An antibody Fv against a heavy-metal-associated domain

The target was a heavy-metal-associated domain-containing protein from the Terrabacteria group.

Target sequence: MKKAIIENICCEGCAKDVKHVLENIYGVSSVSVSCEGGYALFDGFVSTEVIKSALADEGYRLVDIVKHRES

Starting antibody: VH: EVQLQQSGPGLVKPSQTLSLTCAISGDSIDITSSILNWIRQSPSRGLEWLGRTVHTPSWRNDYAVSVKSRITINPDTSKNQFSLQLNSVTPEDTAVYYCARRPRLYSLSNVGGRSEVWGQGTMVTVSS VL: QAVVTQPASVSGSPGQSITISCTGTSSDIQLLIFVSWYQQHPGKAPKLIIYEVRILPSGISYRFSGSKSGNTASLTISGLQAEDEANYYCSSRLFHASFGGGTKVTVL

Predicted structure:
């Protein structure tokens, strides 16, 4: 599972936008968005550039993608 | 019903600045709930996206690489308008210029306005 | 560089169905997200007829439909009418918000 750190997820409407964007990328699954945390969790093999461009089209800035470990 | 009305000069001399304005009218939607674009169309290049501005929660601009050094898009929330400036124009900038507005994906204020609306177009000729 | 390509022209007779393709220039099918279709009659602004691959805006005839399979999105016009004669553009809304080159539909 991966974590996309996203600037400016400021409300539940923004969280819904981000979730919708990511779910529409082929190969991306299990999307969850934390408004308070400023990140989205997802599974899939997807290039960082595709995610960055898709989010930017809706006005969101991808900061980084990191591996996410469940404990 | 949302309507976009464009204004600005149709003739610009080479090396000068092209300036256009797009006014949004027709319902209670303002530009802070919108994604605002400028596009141009010419026979040689077809439809060409120039840039956009969107408020999330501050104004963020994205510009096409081909014009990034010369373009500015300015929102004006008090007038429900947004403008295009393109500096240092050449005859290759001759085109019909369009503004376009679409709602953000999950804006609560866009019940009747989910679809994208285009302005009427402004023919801009760059010539001596 | 163009992200998508379209055929230059498509023709059909009144009452027929026609399909216009919009194919990604890369083998990466992730580049075809939020595909939109526009209709443009001569001298007029483009008009949105399909967004998010298959959703029709209010006021658009159900004769228009959209689909996507692999690296190709498609616009289908059923029950072809004279007023459907226009140029049609697709856009993937990725990487510079590129538009396809357009397809001229001729009604025979």
């Amino acid at each position: 599972m991966k974590k996309a750190i996203i600037e400016n997820i400021c409300c539940e409407g923004c969280a819904k936008d981000v979730k919708h964007v990511l779910e529409n990328i082929y190969g991306v699954s299990s999307v969850s968005v934390s408004c308070e945390g400023g990140y989205a969790l997802f599974d899939g093999f997807v290039s960082t550039e595709v995610i960055k461009s898709a989010l930017a089209d809706e006005g969101y800035r991808l900061v980084d993608i990191v591996k996410h470990r469940e404990s | 019903e949302v309507q976009l009305q464009q204004s600005g000069p149709g003739l610009v001399k080479p090396s000068q600045t092209l300036s256009l304005t797009c006014a949004i009218s027709g319902d209670s939607i303002d530009i802070t709930s919108s994604i605002l674009n400028w596009i141009r169309q010419s026979p040689s290049r077809g439809l060409e996206w120039l840039g956009r501005t969107v408020h999330t929660p501050s104004w963020r601009n994205d510009y096409a690489v081909s014009v990034k050094s010369r373009i500015t898009i300015n929102p004006d929330t008090s007038k429900n308008q947004f403008s295009l400036q393109l500096n240092s124009v050449t005859p290759e900038d001759t085109a019909v210029y369009y503004c376009a507005r679409r709602p953000r994906l999950y804006s609560l204020s866009n019940v009747g306005g989910r679809s994208e609306v285009w302005g009427q177009g402004t023919m801009v000729t760059v010539s001596s | 560089q163009a992200v998508v390509t379209q055929p230059a022209s498509v023709s059909g007779s009144p009452g027929q169905s026609i399909t216009i393709s919009c194919t990604g220039t890369s083998s990466d099918i992730q580049l075809l997200i939020f595909v939109s279709w526009y209709q443009q009659h001569p001298g007029k602004a483009p008009k949105l007829i399909i967004y998010e691959v298959r959703i029709l805006p209010s006021g658009i005839s159900y004769r228009f439909s959209g689909s996507k399979s692999g690296n190709t999105a498609s616009l289908t016009i059923s029950g072809l009418q004279a007023e459907d004669e226009a140029n049609y553009y697709c856009s993937s809304r990725l990487f510079h918000a590129s538009f396809g080159g357009g397809t001229k539909v001729t009604v025979l």

The site spanned two helices and their adjoining loops. One helix presented Asp17, His20, Val21 and Asn24, followed by Ile25 and Tyr26. The other ran from Glu49 to the acidic pair Asp57 and Glu58, followed by Gly59 and Tyr60.

Antibody residues carry H: or L: for the heavy or light chain and are numbered sequentially along each; target residues have no prefix. All structures and effects on binding came from computation, not from experiment. Each mutant was built on and compared with the incumbent, the best design so far, and its swaps were kept only if it took that place.

The swap H:R104N replaced a CDR-H3 arginine that formed a salt bridge with Asp17 and a hydrogen bond with Tyr60. It was predicted to impair binding. No reliable pose emerged, probably because the short, neutral asparagine could neither reach as far nor complement the acid.

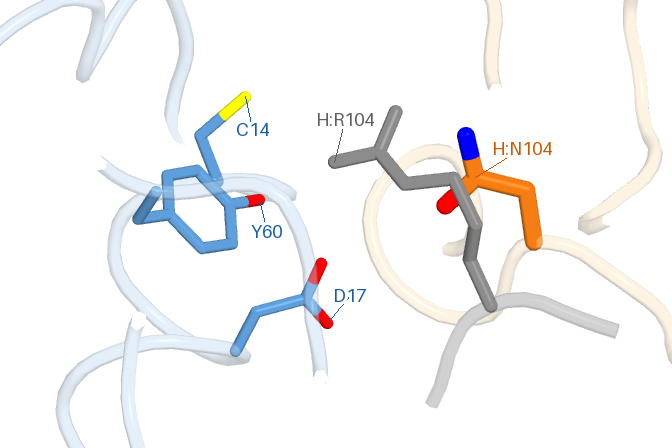
H:R104N overlaid on the earlier pose near Asp17 and Tyr60, with the old side chain gray, the new one orange and target residues blue. Each close-up shows one of several predicted models, with close polar atoms joined by dashes; the text goes by what most predictions agree on, which may be fewer bonds.

In CDR-L3, L:R93I removed salt bridges to Asp57 and Glu58, while L:L94Q replaced a leucine resting on Ser53 and Ala54. Predicted binding was essentially unchanged. The isoleucine still lay against Asp57, and the glutamine only grazed Ser53. New CDR-H2 contacts with Asn8, Ala56 and Tyr60 may have offset the losses.

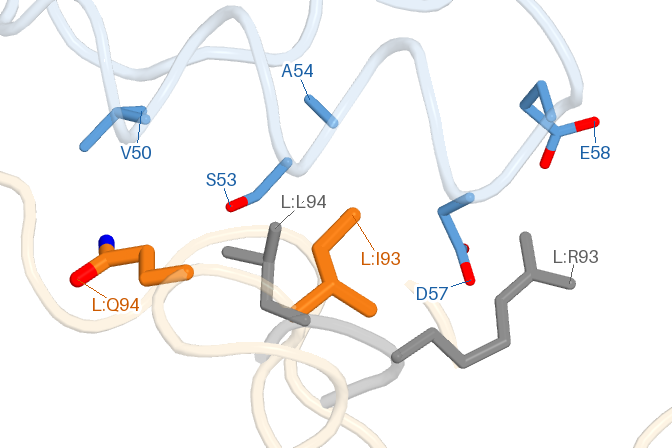
L:R93I and L:L94Q beside Ser53, Ala54, Asp57 and Glu58.

H:Leu105, in CDR-H3, lay against Asp17, His20 and Glu58 and was changed by H:L105D. This mutant was predicted to diminish binding, and its pose was uncertain. A carboxylate between two target acids would probably be repelled, besides sacrificing the leucine's packing.

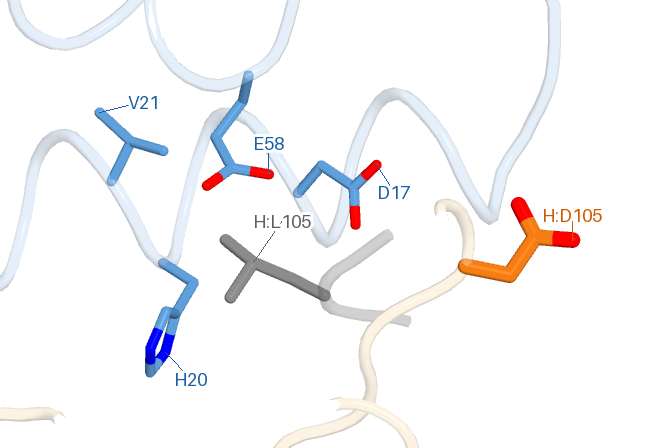
H:L105D overlaid on the earlier pose among Asp17, His20 and Glu58.

H:L105D was then combined with L:Q30G, which removed a CDR-L1 glutamine that touched Tyr26 and Val50 and hydrogen-bonded to the Tyr26 backbone. The pair was predicted to impair binding and gave no dependable pose. Since the aspartate had done likewise alone, the glycine's effect remained unknown.

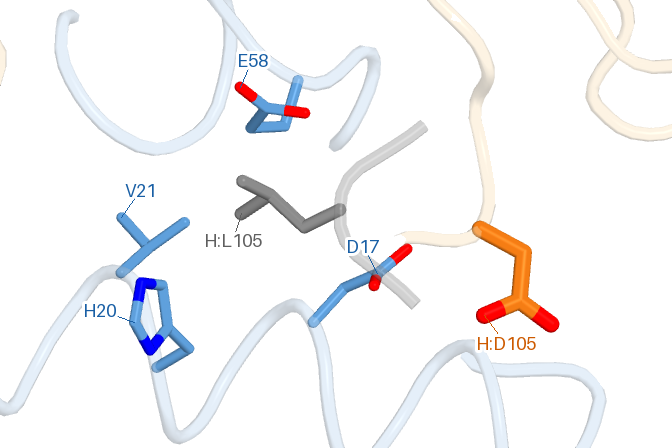
H:L105D from the double mutant, overlaid on the earlier pose near Asp17, His20 and Glu58.

H:T56R altered a CDR-H2 threonine hydrogen-bonded to Asn8 and the Gly59 backbone, and L:I29E replaced an isoleucine lying on Tyr26. Together they were predicted to leave binding about level. The arginine kept a backbone bond to Asn8, bonded to the Glu58 backbone and covered Gly59 and Tyr60. The glutamate hardly reached Tyr26, and L:Arg93 lost its bridge to Glu58, so gains and losses may have cancelled.

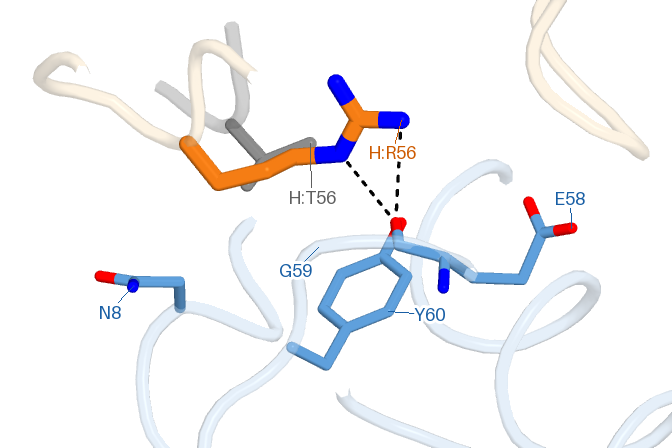
H:T56R with Asn8, Glu58, Gly59 and Tyr60.

H:I35N put a polar amide in place of a CDR-H1 isoleucine that leaned on Glu58. The swap was predicted to diminish binding. The pose could not be established, but nonpolar support for the glutamate's carbon stem may have mattered in this arrangement.

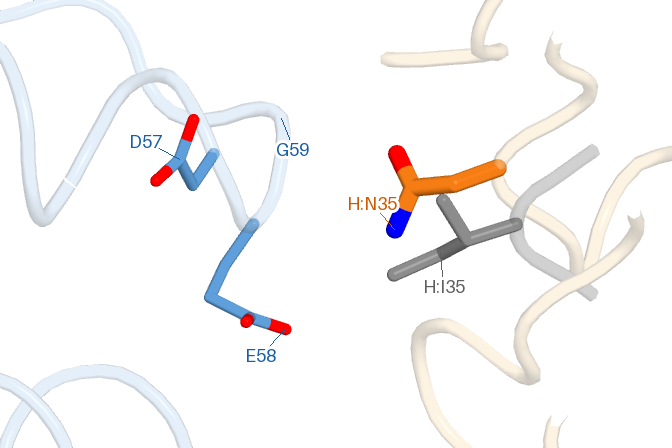
H:I35N near Asp57, Glu58 and Gly59.

L:R93K kept a positive charge at the position that bridged to Asp57 and Glu58. No appreciable change in binding was predicted. The lysine merely brushed Asp57, while H:Arg102 lost its bridge to Asp57 and L:Glu52 its bond to His20. As with isoleucine, the salt bridges from position 93 appeared dispensable.

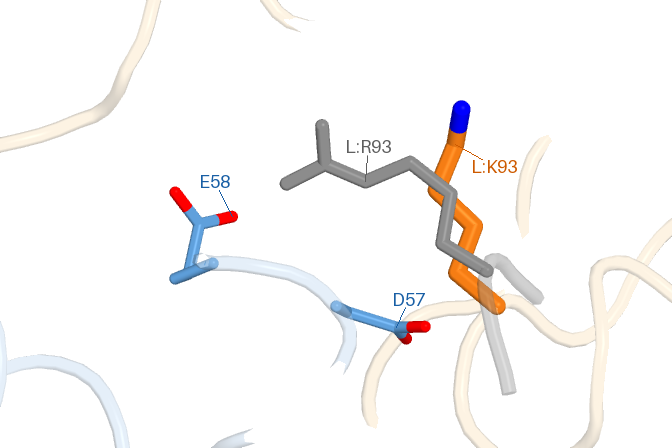
L:R93K facing Asp57 and Glu58.

H:R52T removed a CDR-H2 salt bridge to Asp57, and the accompanying H:R104Y replaced the partner of Asp17 and Tyr60. This mutant was predicted to impair binding severely, with no trustworthy pose. Withdrawing positive charge from both acidic patches was a plausible cause, although neither swap was tested alone.

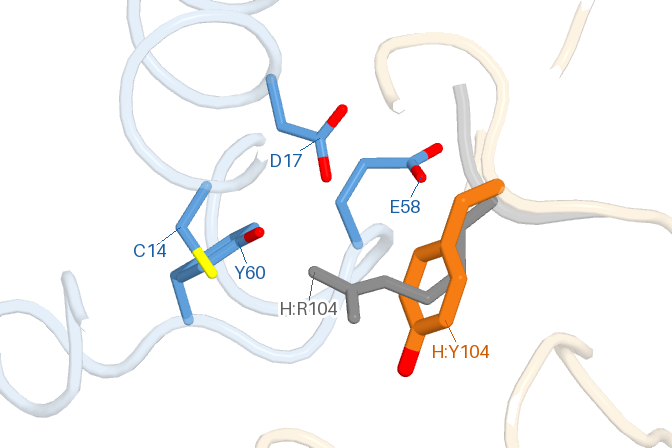
H:R104Y overlaid on the earlier pose near Asp17, Glu58 and Tyr60.

H:Arg60, in CDR-H2, formed a salt bridge with Glu7 but also sat close to the like-charged Arg61. Its swap, H:R60K, was predicted to improve binding, and this mutant became the incumbent. The lysine made only glancing contact with Glu7 and Gly59, and H:Arg52 gained a bond to the Ala56 backbone. Relief from repulsion by Arg61 may have outweighed the lost bridge.

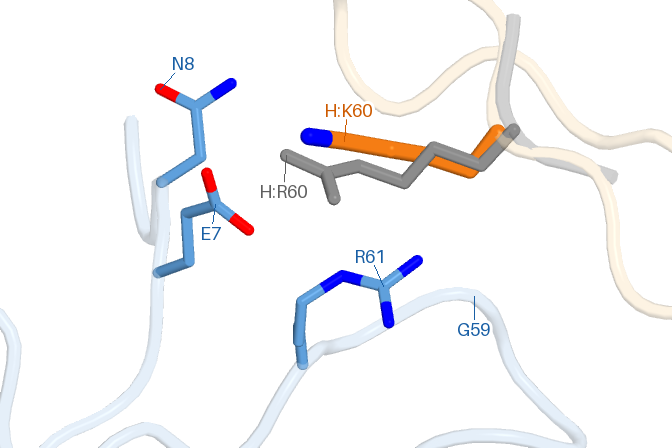
H:R60K near Glu7, Gly59 and Arg61.

L:I33N changed a CDR-L1 isoleucine that rested on Asn24 and Ile25. It was predicted to boost binding greatly and was carried forward. The pose shifted: the asparagine paired backbone to backbone with Asn24, L:Leu31 did the same with Tyr26, and the H:Leu105 backbone bonded to Asp17. H:Ile35 left Glu58, and H:Arg52 traded its Asp57 salt bridge for a bond to that residue's backbone. Removing a side chain branched at its beta carbon probably let the loop settle against the target's main chain.

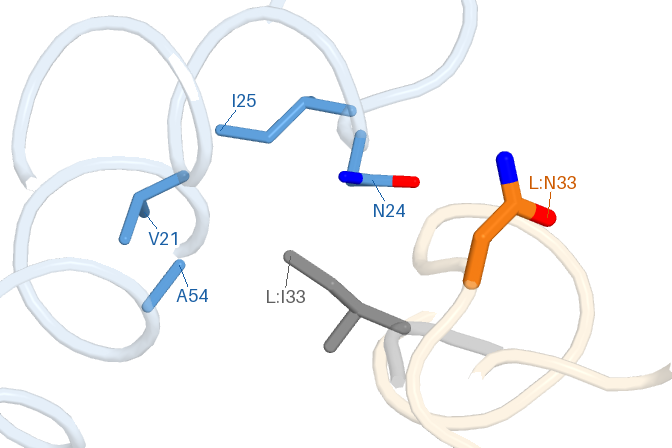
L:I33N beside Val21, Asn24 and Ile25.

The neighbouring L:Phe34, which now lay against Asn24, was changed by L:F34I. A steep fall in binding was predicted. The isoleucine held no lasting contact, and Asp17 lost its bonds to H:Arg104 and H:Leu105, although H:Arg114 gained a bridge to Glu58. The ring may have braced the wider interface in a way the shorter side chain could not.

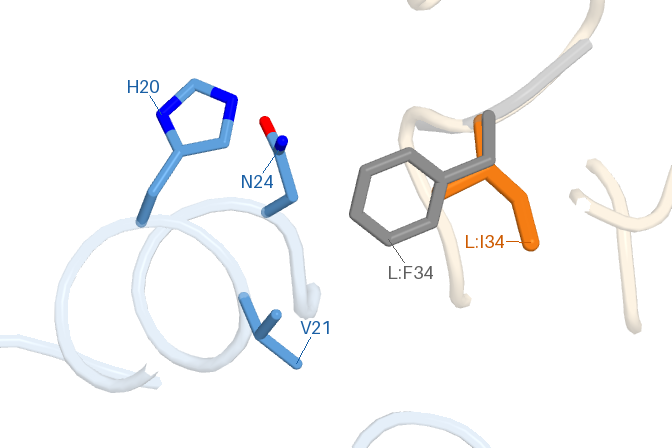
L:F34I near His20, Val21 and Asn24.

L:F34M exchanged the same ring on Asn24 for a flexible chain. It was predicted to diminish binding, though less than isoleucine had. Methionine still reached Asn24 and H:Ile35 returned to Glu58, but the bond from H:Leu105 to Asp17 again vanished. Reach apparently counted for something, and a flat, rigid ring for more.

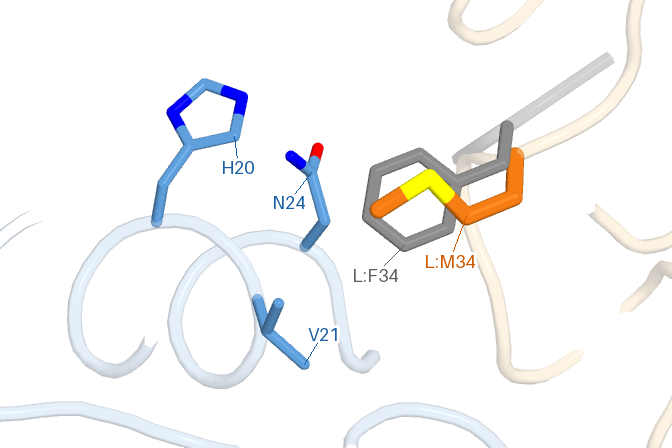
L:F34M with His20, Val21 and Asn24.

H:R102K shortened the CDR-H3 residue that formed a salt bridge with Glu58. The swap was predicted to impair binding sharply. Lysine found no stable partner, and L:Arg93 lost a bond to the Ser53 backbone. Charge alone seemed insufficient here; arginine's length and broad guanidinium group were probably needed.

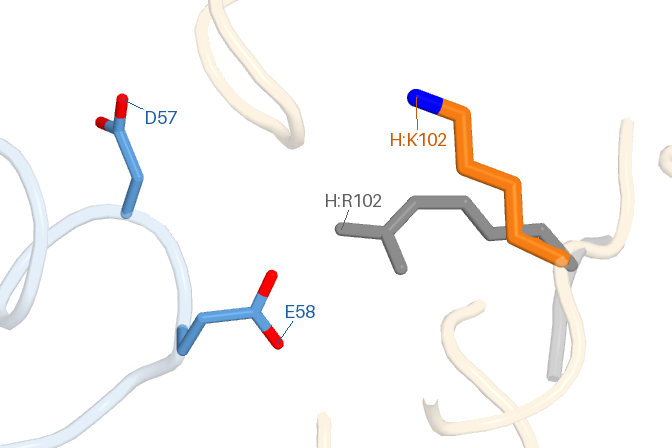
H:R102K near Asp57 and Glu58.

H:R104P replaced the arginine bound to Asp17 and Tyr60, and H:L105Q the leucine that lay on His20 and Glu58 and made backbone bonds to Asp17 and Glu58. The combination was predicted to diminish binding. Proline scarcely met Asp17, and glutamine retained Asp17 and His20 but not Glu58. H:Thr56 also lost Gly59 and Tyr60. The missing salt bridge likely contributed, though the two swaps could not be separated.

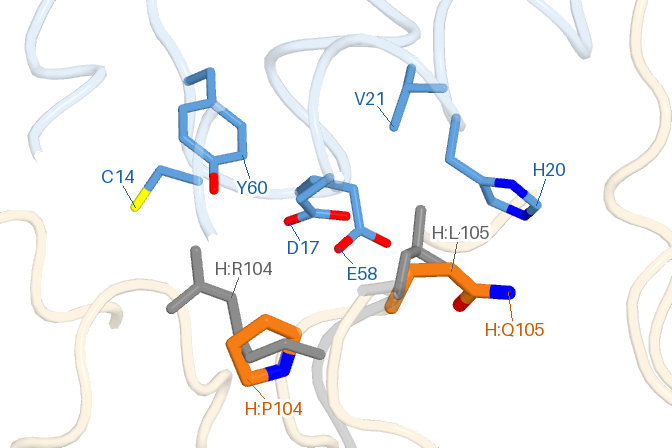
H:R104P and H:L105Q among Asp17, His20, Glu58 and Tyr60.

In CDR-L1, L:L31N changed a leucine that touched Tyr26 and paired with its backbone, and L:L32Y changed one resting on Ile25. The pair was predicted to improve binding and passed into the incumbent. The asparagine kept the backbone pairing and met Val50. The tyrosine spread over Ile25, Val50 and Ala54 and hydrogen-bonded to the Val50 backbone. Fuller coverage of this nonpolar patch was a likely reason, but the gain belonged to the two swaps jointly.

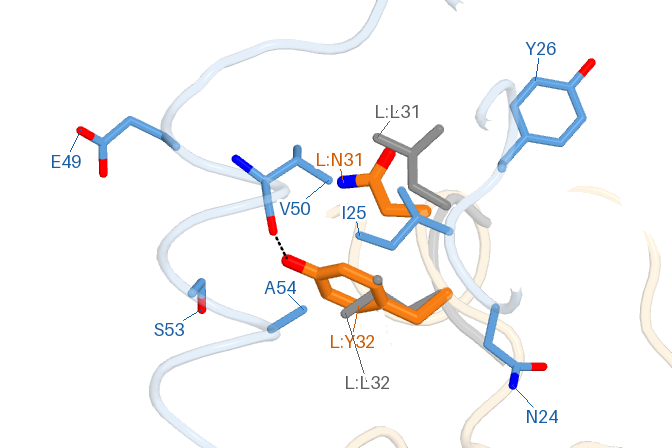
L:L31N and L:L32Y against Ile25, Tyr26, Val50 and Ala54.

L:N33T revisited the asparagine that lay against Asn24 and paired with its backbone. It was predicted to diminish binding greatly. Threonine kept those contacts and even added a hydrogen bond to Asn24, so local contacts did not explain the result. Farther away, H:Arg52 and L:Arg93 lost bonds to the backbones of Asp57 and Ser53. Threonine, like the original isoleucine, is beta-branched, which may have strained the loop.

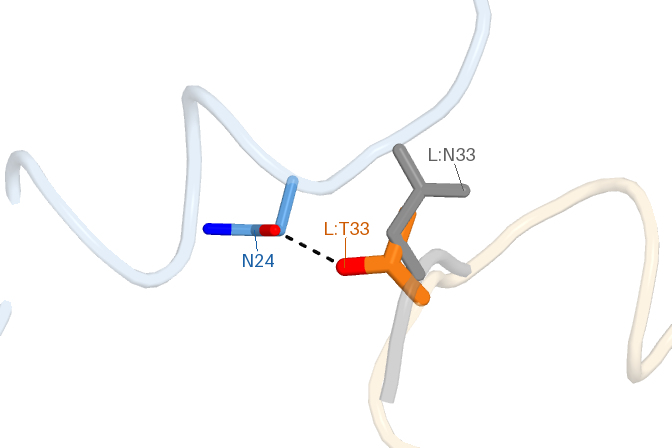
L:N33T beside Asn24.

H:R52K replaced an arginine that by now bonded to the backbones of Ala56 and Asp57. Binding was predicted to hold roughly steady. Lysine lay against Asp57 and kept the bond to its backbone, suggesting that either long, basic donor could serve.

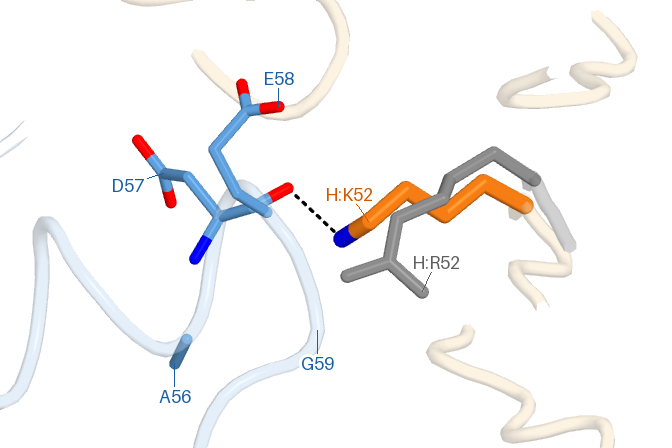
H:R52K near Ala56 and Asp57.

H:P57R swapped a CDR-H2 proline that touched Asn8 and Cys10. This was predicted to make little difference to binding. The arginine only skimmed Cys10, and H:Thr56 lost its bond to Gly59, so this edge of the site probably contributed little.

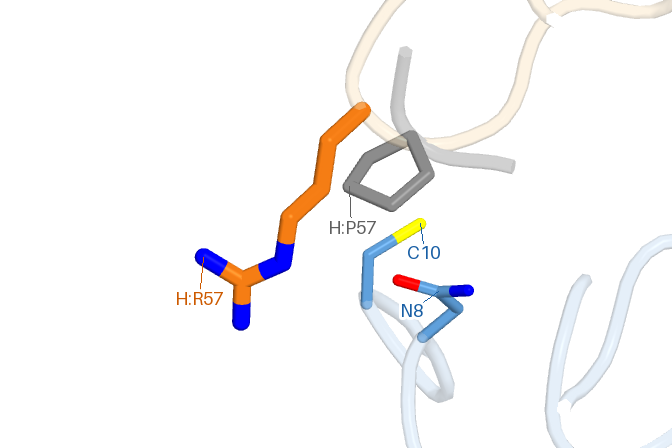
H:P57R near Asn8 and Cys10.

The best design overall carried H:R60K, L:L31N, L:L32Y and L:I33N. It had a confidently modelled interface and was predicted to bind far better than the starting antibody.

Final antibody: VH: EVQLQQSGPGLVKPSQTLSLTCAISGDSIDITSSILNWIRQSPSRGLEWLGRTVHTPSWKNDYAVSVKSRITINPDTSKNQFSLQLNSVTPEDTAVYYCARRPRLYSLSNVGGRSEVWGQGTMVTVSS VL: QAVVTQPASVSGSPGQSITISCTGTSSDIQNYNFVSWYQQHPGKAPKLIIYEVRILPSGISYRFSGSKSGNTASLTISGLQAEDEANYYCSSRLFHASFGGGTKVTVL

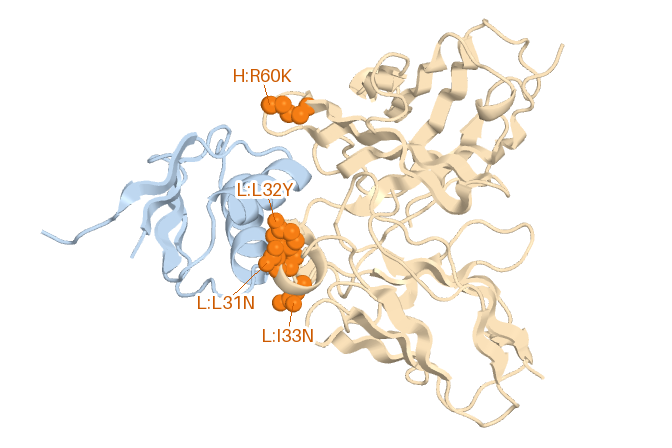
The final complex, with the target pale blue, the antibody pale orange and the changed side chains as orange spheres.

For this target, the predictions favored two main anchors. In CDR-H3, arginines at H:102 and H:104 met Glu58 and Asp17, with a nonpolar leucine at H:105 against His20 and Val21. In CDR-L1, the backbone paired with Asn24 and Tyr26, with asparagine at L:33 and a phenylalanine ring at L:34. Asparagine at L:31 together with tyrosine at L:32 suited the patch around Ile25 and Val50. At H:60, near Arg61, lysine was preferred to arginine, while H:52, H:57 and L:93 tolerated some change.

The predictions weighed against an acid at H:105, loss of the positive charge at H:104, lysine at H:102, beta-branched residues at L:33 and aliphatic substitutes at L:34. Asparagine at H:35 was also disfavored, at least in the starting pose.